# Shaping a nanobody against ribosomal protein L7ae

The starting design is a 120-residue nanobody (VHH) that lies across a helical face of its target, 50S ribosomal protein L7ae from Monoglobus. Every structure and binding effect here comes from computation rather than experiment.

Target sequence: MSDEKLLRFIGLAMKAGKLMLGDGRAVESIRAGKAKLVLISKDASDNTKKKYRNMCEYRNLKLLDIFSDRNEFGQCIGRDFAVVAAVEDDGFAKRIVELAERVDE

Starting nanobody: QVQLVESGGGLVQPGGSLRLSCAASGFILGLNLESWVRQAPGEGFEWVSSIDGDGERYDGDSAKGRFTTSRDDAKNTLYLQMSNLQPEDTGVYYCATILRDSGGRFEFSWGQGTQVTVSS

Co-folded model of the target and the binder:
């Protein structure tokens, strides 16, 4: 179960307009070099996970699969569900990574 | 009914100080993550600082060493103490909170903002 503090902080990033939600916007953000972090739900398909793993490895970009499922991801950003998003702000990205590492501890 | 009202902004010279206030009504601060964000003219939002229910502070790179977020539970008020202000700190400062609605979705609230202008 993801930490409530982490989920709230990701929600803030969405409200601040720093979260590019969905496959199309995430790919665009990564290819344009704007993405600082990619978030993916653990229940994304194997094809989707491989796609983003490859894209992120090519660009030395961090990929976090921190949501238990797409419903949890969606709820933290005010949607029914979400599978993938790119974070376009370094401050939000760094803090999300820090919070995620504390939860995995 | 959930309301956040920022105040304390103004015009200051480089190197100056300001204390921003955020008065909350309709909910109790300290049960959620409360944050300060800012928006410079013509730019997107930037995360400044956050404080959690345990009182732990989280600062963005722009705030480190210069800004301090605090909470006064008796007044239900969030503060941002800013020092050594520079022209790049100019912008509208917002306090924000995230609440869960009855369906478990996050509902975001922030106020109207308070203008901070740093100019010689």
């Amino acid at each position: 179960m993801s930490d409530e503090k982490l989920l709230r902080f990701i929600g803030l990033a969405m409200k601040a307009g720093k979260l590019m939600l969905g496959d199309g916007r995430a790919v665009e953000s990564i290819r344009a070099g704007k993405a600082k972090l990619v978030l993916i739900s653990k229940d994304a398909s194997d094809n989707t996970k491989k796609k983003y793993r490859n894209m992120c490895e090519y660009r030395n970009l961090k990929l976090l699969d921190i949501f238990s499922d797409r419903n949890e991801f969606g709820q933290c950003i005010g949607r029914d569900f979400a599978v993938v998003a790119a974070v376009e702000d370094d401050g939000f990205a760094k803090r999300i990574v820090e919070l995620a590492e504390r939860v995995d501890e | 009914q959930v309301q956040l009202v920022e105040s304390g902004g103004g015009l200051v010279q480089p190197g100056g100080s300001l204390r921003l206030s955020c008065a909350a009504s309709g909910f109790i601060l300290g049960l959620n993550l409360e944050s300060w964000v800012r928006q410079a003219p013509g730019e997107g939002f930037e995360w400044v600082s956050s404080i959690d229910g345990d009182g732990e502070r989280y600062d963005g790179d722009s705030a480190k060493g210069r800004f301090t977020t605090s909470r006064d539970d008796a007044k239900n008020t969030l503060y941002l103490q800013m020092s050594n202000l520079q022209p790049e700190d100019t912008g509208v400062y917002y306090c924000a909170t995230i609440l869960r609605d009855s369906g478990g979705r996050f509902e975001f609230s922030w106020g109207q903002g308070t203008q901070v202008t740093v100019s010689s």

Residues are numbered sequentially along each chain, not by an antibody scheme.

The nanobody's CDR1, CDR3 and framework cover the target's N-terminal helix, including Arg8, Phe9, Leu12 and Lys15. Framework Trp47 bridges to the target's Phe92 and Arg95, while the CDR2 acids Asp52 and Glu56 pair with its Lys5 and Arg102. In CDR3, Arg105 forms a salt bridge with the target's Asp80.

Each round makes one or more substitutions in the working design, the best so far, and is judged against it.

## Around the target's N-terminal helix

Round 1. Is the F106W variant predicted to enhance binding to the target?

Result: Yes, it enhances predicted binding. In CDR3, Phe106 rests against the target's Leu7, Arg8 and Cys76, and its backbone hydrogen-bonds to that of target Gln75. Tryptophan keeps all this and also reaches target Glu4, so the larger ring probably fills the site better. Elsewhere, binder Asp54 gains a salt bridge to target Lys5, while hydrogen bonds from binder Tyr58 and Ile98 lapse. Trp106 is carried forward.

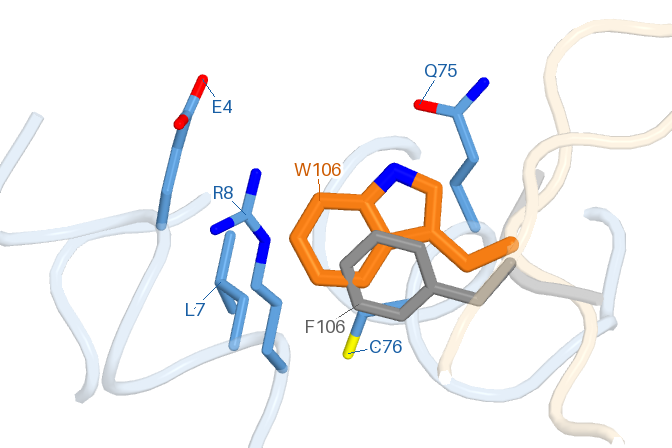
F106W beside target Glu4, Leu7, Arg8, Gln75 and Cys76, with the old side chain gray, the new one orange and target residues blue. Only one of the repeated predictions is pictured each time, with dashes for its possible hydrogen bonds; only those that persist from model to model count as bonds in the text.

Round 2. Suppose someone swaps in F108H. Would that be a predicted upgrade?

Result: No, a predicted downgrade. Phe108, in CDR3, covers the target's Gly11, Leu12 and Lys15, whereas the smaller, more polar histidine keeps only Lys15. In this particular setting, the lost coverage may be the cost, even though binder Trp110 picks up target Ala16. Phe108 stays.

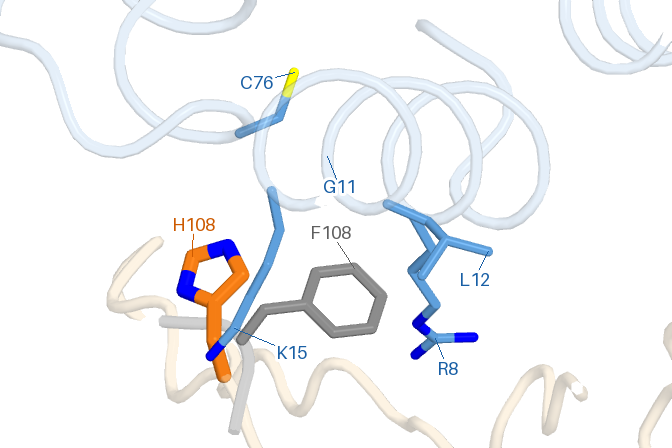
F108H with target Arg8, Gly11, Leu12, Lys15 and Cys76.

Round 3. Is this binder improved by S50I?

Result: It appears not; predicted binding worsens sharply. Ser50, in CDR2, only grazes the target's Phe9 and Leu12, and with isoleucine the complex cannot be modelled reliably. A greasy side chain might seem to suit those neighbours, but there may be no room for a branched one. Ser50 stays.

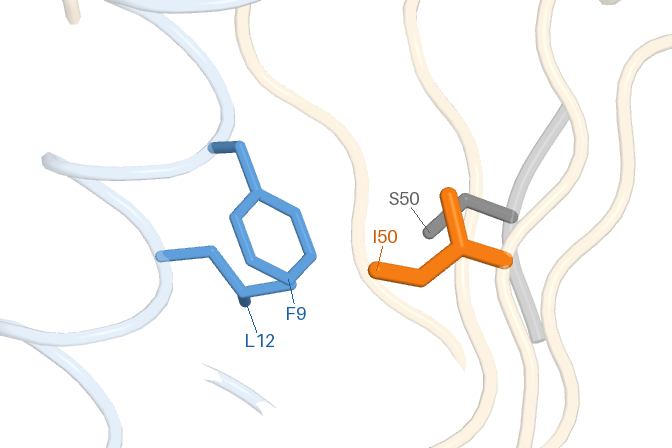
S50I near target Phe9 and Leu12.

Round 4. Do S35I, Y58F and F108Y together improve binding, or are they a liability?

Result: They are a large predicted liability, and the binder's placement becomes uncertain. Beforehand, CDR1 Ser35 touches target Leu12, CDR2 Tyr58 hydrogen-bonds to target Arg102, and Phe108 lies on the helix. The set adds bulk at 35, removes a hydroxyl at 58 and adds one at 108. No single change can be blamed, and none is kept.

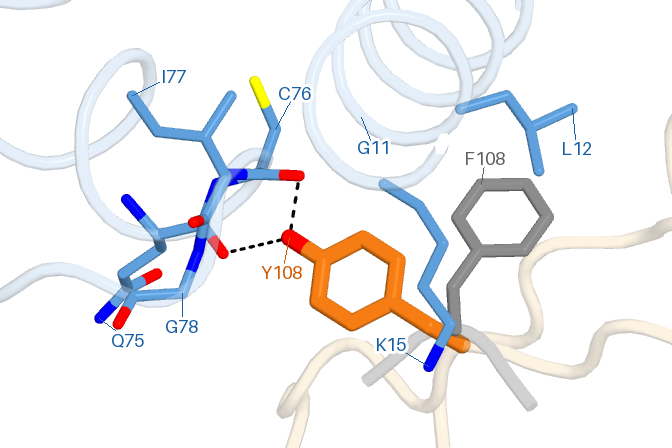
F108Y with target Gly11, Leu12, Lys15 and the stretch from Gln75 to Gly78.

## The rim and the CDR2 side

Round 5. Statement: G103I would impair recognition of the target. True?

Result: Not true; predicted recognition stays steady. Neither glycine nor isoleucine at this CDR3 position makes lasting contact with the target, so the added side chain presumably has nothing to grip. Gly103 remains.

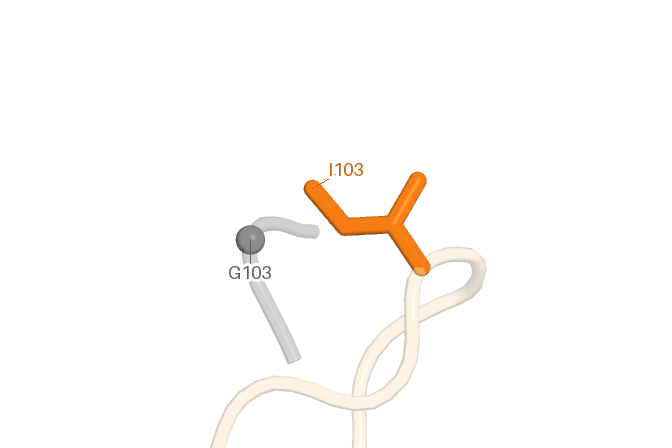
G103I, with the old binder overlaid on the new pose and no target residue near enough to draw.

Round 6. Is the variant with L31I, N32Q and Y58L predicted to enhance binding?

Result: No, predicted binding is essentially unaltered. In CDR1, Ile31 loses leucine's faint touch on target Arg8, while the longer Gln32 hydrogen-bonds to that arginine. Leu58 retains tyrosine's contacts with target Arg95 and Leu99 but cannot hydrogen-bond to Arg102. Gains and losses may cancel, and the working design stands.

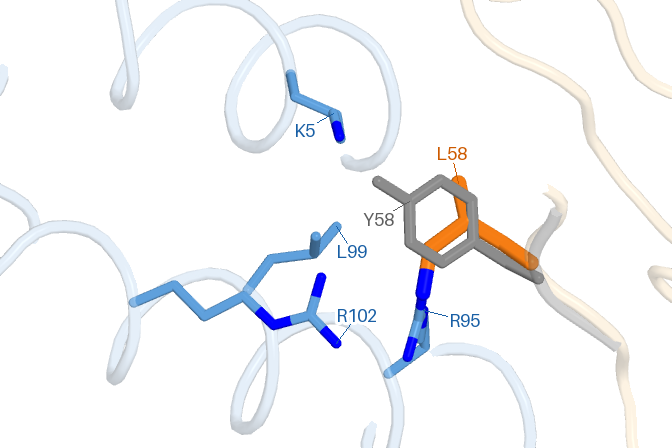
Y58L among target Lys5, Arg95, Leu99 and Arg102.

Round 7. Suppose someone combines Y58L, G104A and F108W. Would that be a predicted upgrade?

Result: Yes, a predicted upgrade. Trp108 covers the same target residues as phenylalanine, extends to Arg8 and hydrogen-bonds to its backbone, which a phenyl ring cannot do. Leu58 contacts the target more loosely than tyrosine, and CDR3 Ala104 brushes target Gln75 just as glycine does. The tryptophan is a plausible contributor, but its effect is not isolated. All three are adopted.

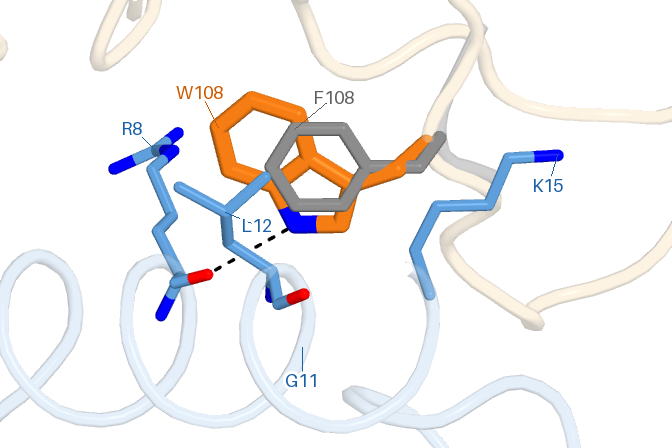
F108W against target Arg8, Gly11, Leu12 and Lys15.

Round 8. Is this binder improved by L58Y, R105T and W108H?

Result: It appears not; predicted binding worsens. Tyr58 regains its hydrogen bond to target Arg102. However, short, neutral Thr105 loses arginine's salt bridge to target Asp80 and its hydrogen bond to the Gly78 backbone, and His108 gives up target Arg8 and Leu12. The CDR3 losses may outweigh the recovery, and the set is dropped.

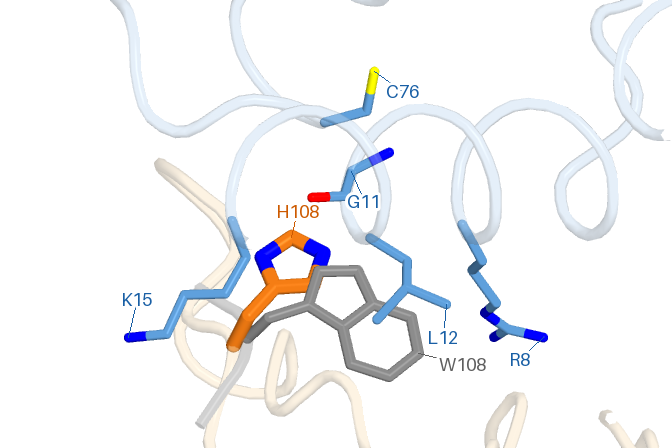
W108H with target Arg8, Gly11, Leu12, Lys15 and Cys76.

Round 9. Does L31R improve binding, or is it a liability?

Result: It improves predicted binding. Leucine and arginine at this CDR1 position both merely skim target Arg8. Binder Trp106 gains contact with target Gln75, but the contacts offer no clear explanation. Arg31 joins the working design.

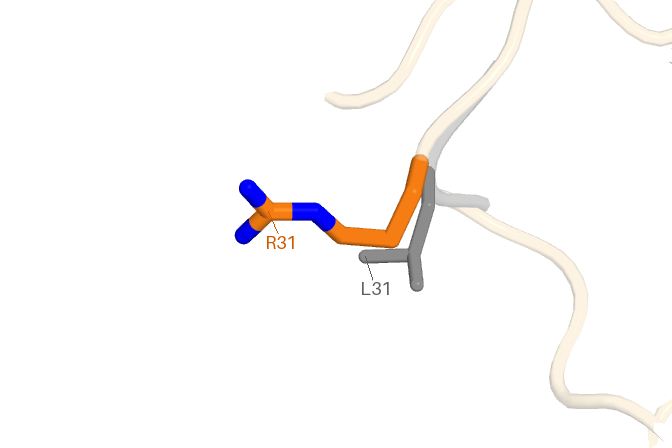
L31R, with no target residue close enough to be shown.

Round 10. Statement: S50G, D52Q and D59Y together would impair recognition. True?

Result: True, recognition is predicted to suffer. All three lie in CDR2. Neutral Gln52 still touches target Lys5 but loses aspartate's salt bridge. Gly50 no longer grazes target Phe9, and Tyr59 lacks the backbone hydrogen bond Asp59 makes to target Arg95. The lost charge pair is one suspect, although binder Asp54 now pairs with Lys5. None is kept.

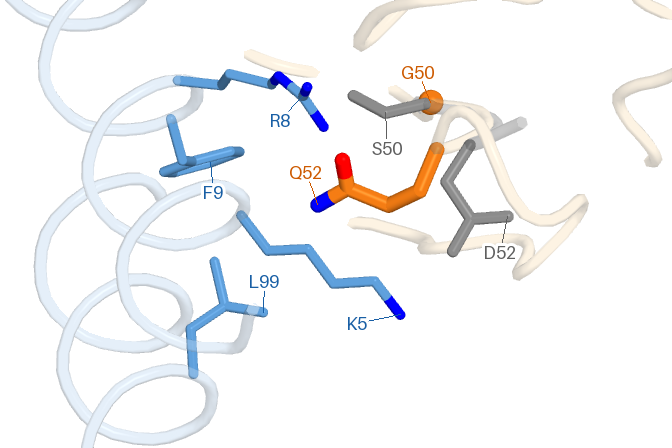
D52Q and S50G near target Lys5, Arg8, Phe9 and Leu99.

Round 11. Is the variant with L58S, D59Y and R100V predicted to enhance binding?

Result: Yes, it enhances predicted binding. Ser58 trades leucine's contacts with target Lys5, Arg95 and Leu99 for a light touch on Arg95. Tyr59 has no lasting target contact, nor does either residue at CDR3 position 100. Elsewhere, binder Ser35, Asp54 and Trp110 engage target Leu12, Lys5 and Ala16 respectively, while Trp108 loses its hydrogen bond. Removing an arginine may help against so basic a surface, but the local contacts do not explain the gain. All three go forward.

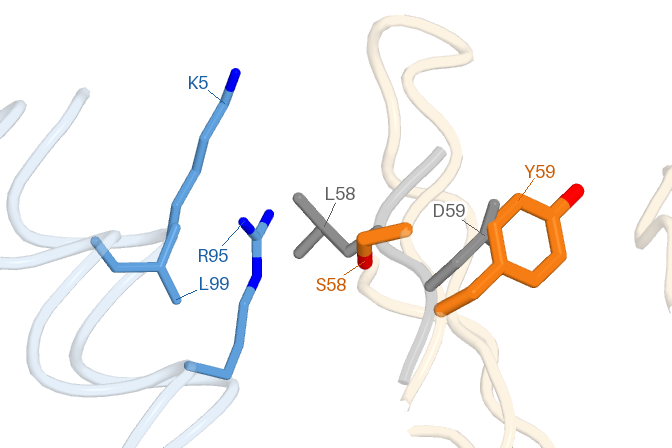
L58S and D59Y beside target Lys5, Arg95 and Leu99.

## Around the target's Arg8 and Asp80

Round 12. Suppose someone swaps in A104G, R105E and W108H. Would that be a predicted upgrade?

Result: No, a predicted downgrade. Glu105 reverses the charge facing target Asp80, and the salt bridge and neighbouring loop contacts disappear. Gly104 hydrogen-bonds to target Gln75, but binder Gly103 and Trp106 lose their bonds to it. His108 stays on the helix and hydrogen-bonds to the backbone of target Arg8 and Leu12. The charge reversal is the likeliest cause, though it is not tested alone. The set is discarded.

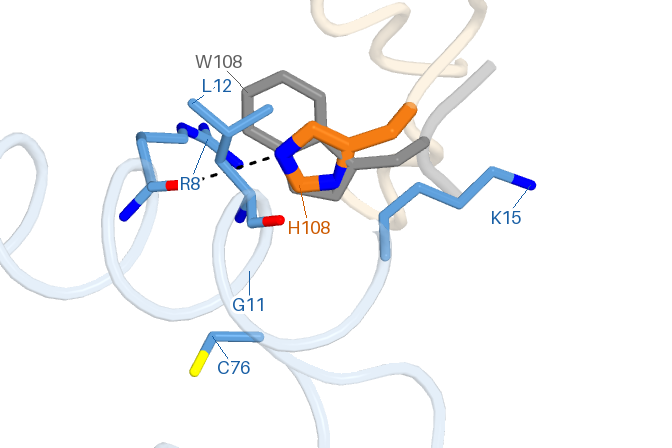
W108H alongside target Arg8, Gly11, Leu12, Lys15 and Cys76.

Round 13. Is this binder improved by N32T?

Result: It appears not; the prediction hardly changes. Asn32 hydrogen-bonds to target Arg8, whereas threonine simply leans against it. Either kind of contact seems to serve, and Asn32 stays.

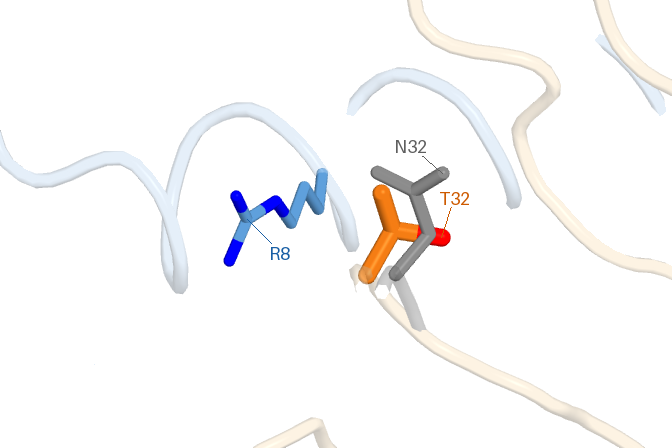
N32T next to target Arg8.

Round 14. Do N32T, I98V and W108H together improve binding, or are they a liability?

Result: They improve predicted binding. Thr32 and the smaller CDR3 Val98 both maintain contact with target Arg8, while His108 retreats to Gly11 alone. Binder Trp110 now reaches target Leu12, and Arg105 hydrogen-bonds to the target's Gly78 backbone.

Since N32T alone is neutral and histidine at 108 has so far appeared only in poorer variants, context seems to matter. The smaller side chains may let their neighbours settle closer, but no one substitution earns the credit. All three are retained.

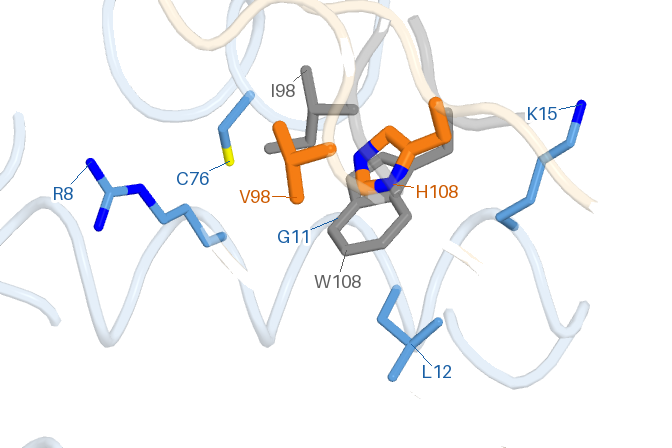
W108H and I98V with target Arg8, Gly11, Leu12, Lys15 and Cys76.

## The charged contacts of CDR2 and CDR3

Round 15. Statement: D52M, E56S and D101Y together would impair recognition. True?

Result: True, predicted recognition is severely impaired. Binder Asp52, Glu56 and CDR3 Asp101 form salt bridges with target Lys5, Arg102 and Arg8 respectively, and each is lost. Met52 lies against target Lys5 and Leu99, Ser56 just brushes Lys5, and Tyr101 makes no sustained contact. Together, these acids appear to supply a charge match that neutral residues cannot, so they stay.

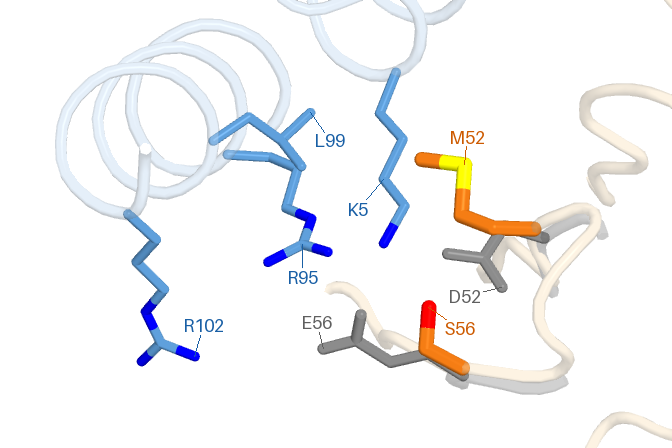
D52M and E56S near target Lys5, Arg95, Leu99 and Arg102.

Round 16. Is the variant with G103S, A104G and R105T predicted to enhance binding?

Result: No, it reduces predicted binding. Ser103, like glycine, only skims target Gln75, and Gly104 gains a backbone hydrogen bond to it. Thr105, however, loses target Gly78 and Asp80. Binder Asp101 also parts from target Arg8, and Trp106 loses its backbone bond to Gln75. Removing the arginine may loosen the whole loop, though the glycine's flexibility could contribute. The set is not kept.

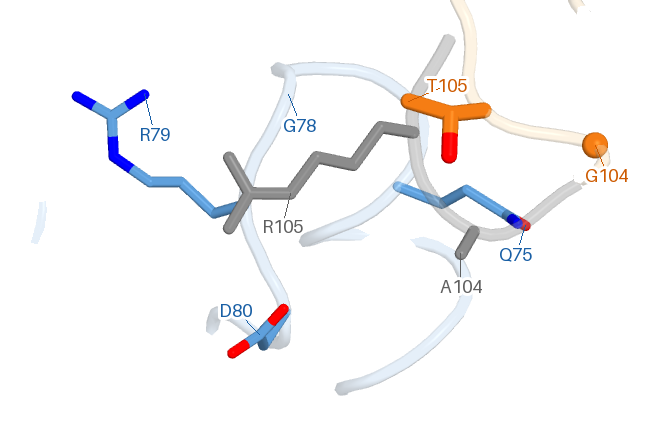
R105T and A104G beside target Gln75, Gly78, Arg79 and Asp80.

## What this target wants

The best design comes from round 14. It carries L31R, N32T, Y58S, D59Y, I98V, R100V, G104A, F106W and F108H, has a confidently modelled interface, and is predicted to bind far better than the start.

Final nanobody: QVQLVESGGGLVQPGGSLRLSCAASGFILGRTLESWVRQAPGEGFEWVSSIDGDGERSYGDSAKGRFTTSRDDAKNTLYLQMSNLQPEDTGVYYCATVLVDSGARWEHSWGQGTQVTVSS

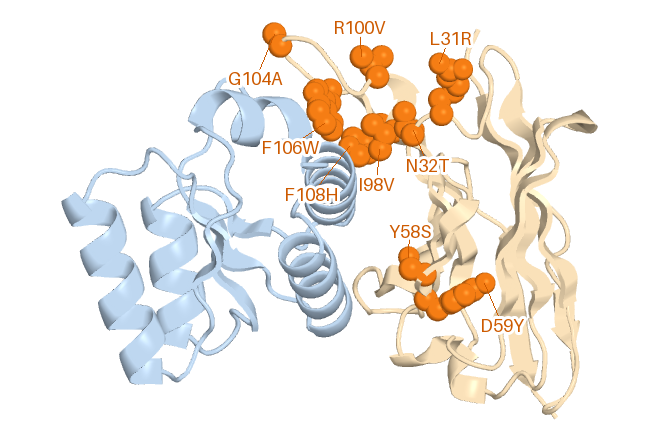
The whole final complex, with the target pale blue, the binder pale orange and side chains that differ from the start as orange spheres.

The predictions favor tryptophan at binder position 106, against the target's Leu7, Arg8, Gln75 and Cys76. They also favor arginine at 31, for reasons that remain unclear. Binder Leu33, Val37, Phe45, Trp47 and Trp110 cover the target's nonpolar Phe9, Leu12, Ala16 and Phe92, although no round varies them.

The predictions also favor matched charges. Binder Asp52 and Asp54 face target Lys5, Glu56 faces Arg102, Asp61 faces Lys94, and Asp101 faces Arg8, while binder Arg105 meets target Asp80. Every variant replacing Asp52, Glu56, Asp101 or Arg105 fares worse, though always alongside other substitutions.

Binder positions 32, 58 and 103 look more tolerant, and the preferred ring at 108 appears to depend on its neighbours. The predictions argue against a bulky branched residue at 50, stripping the acids that face the basic helices, and a short or acidic side chain at 105.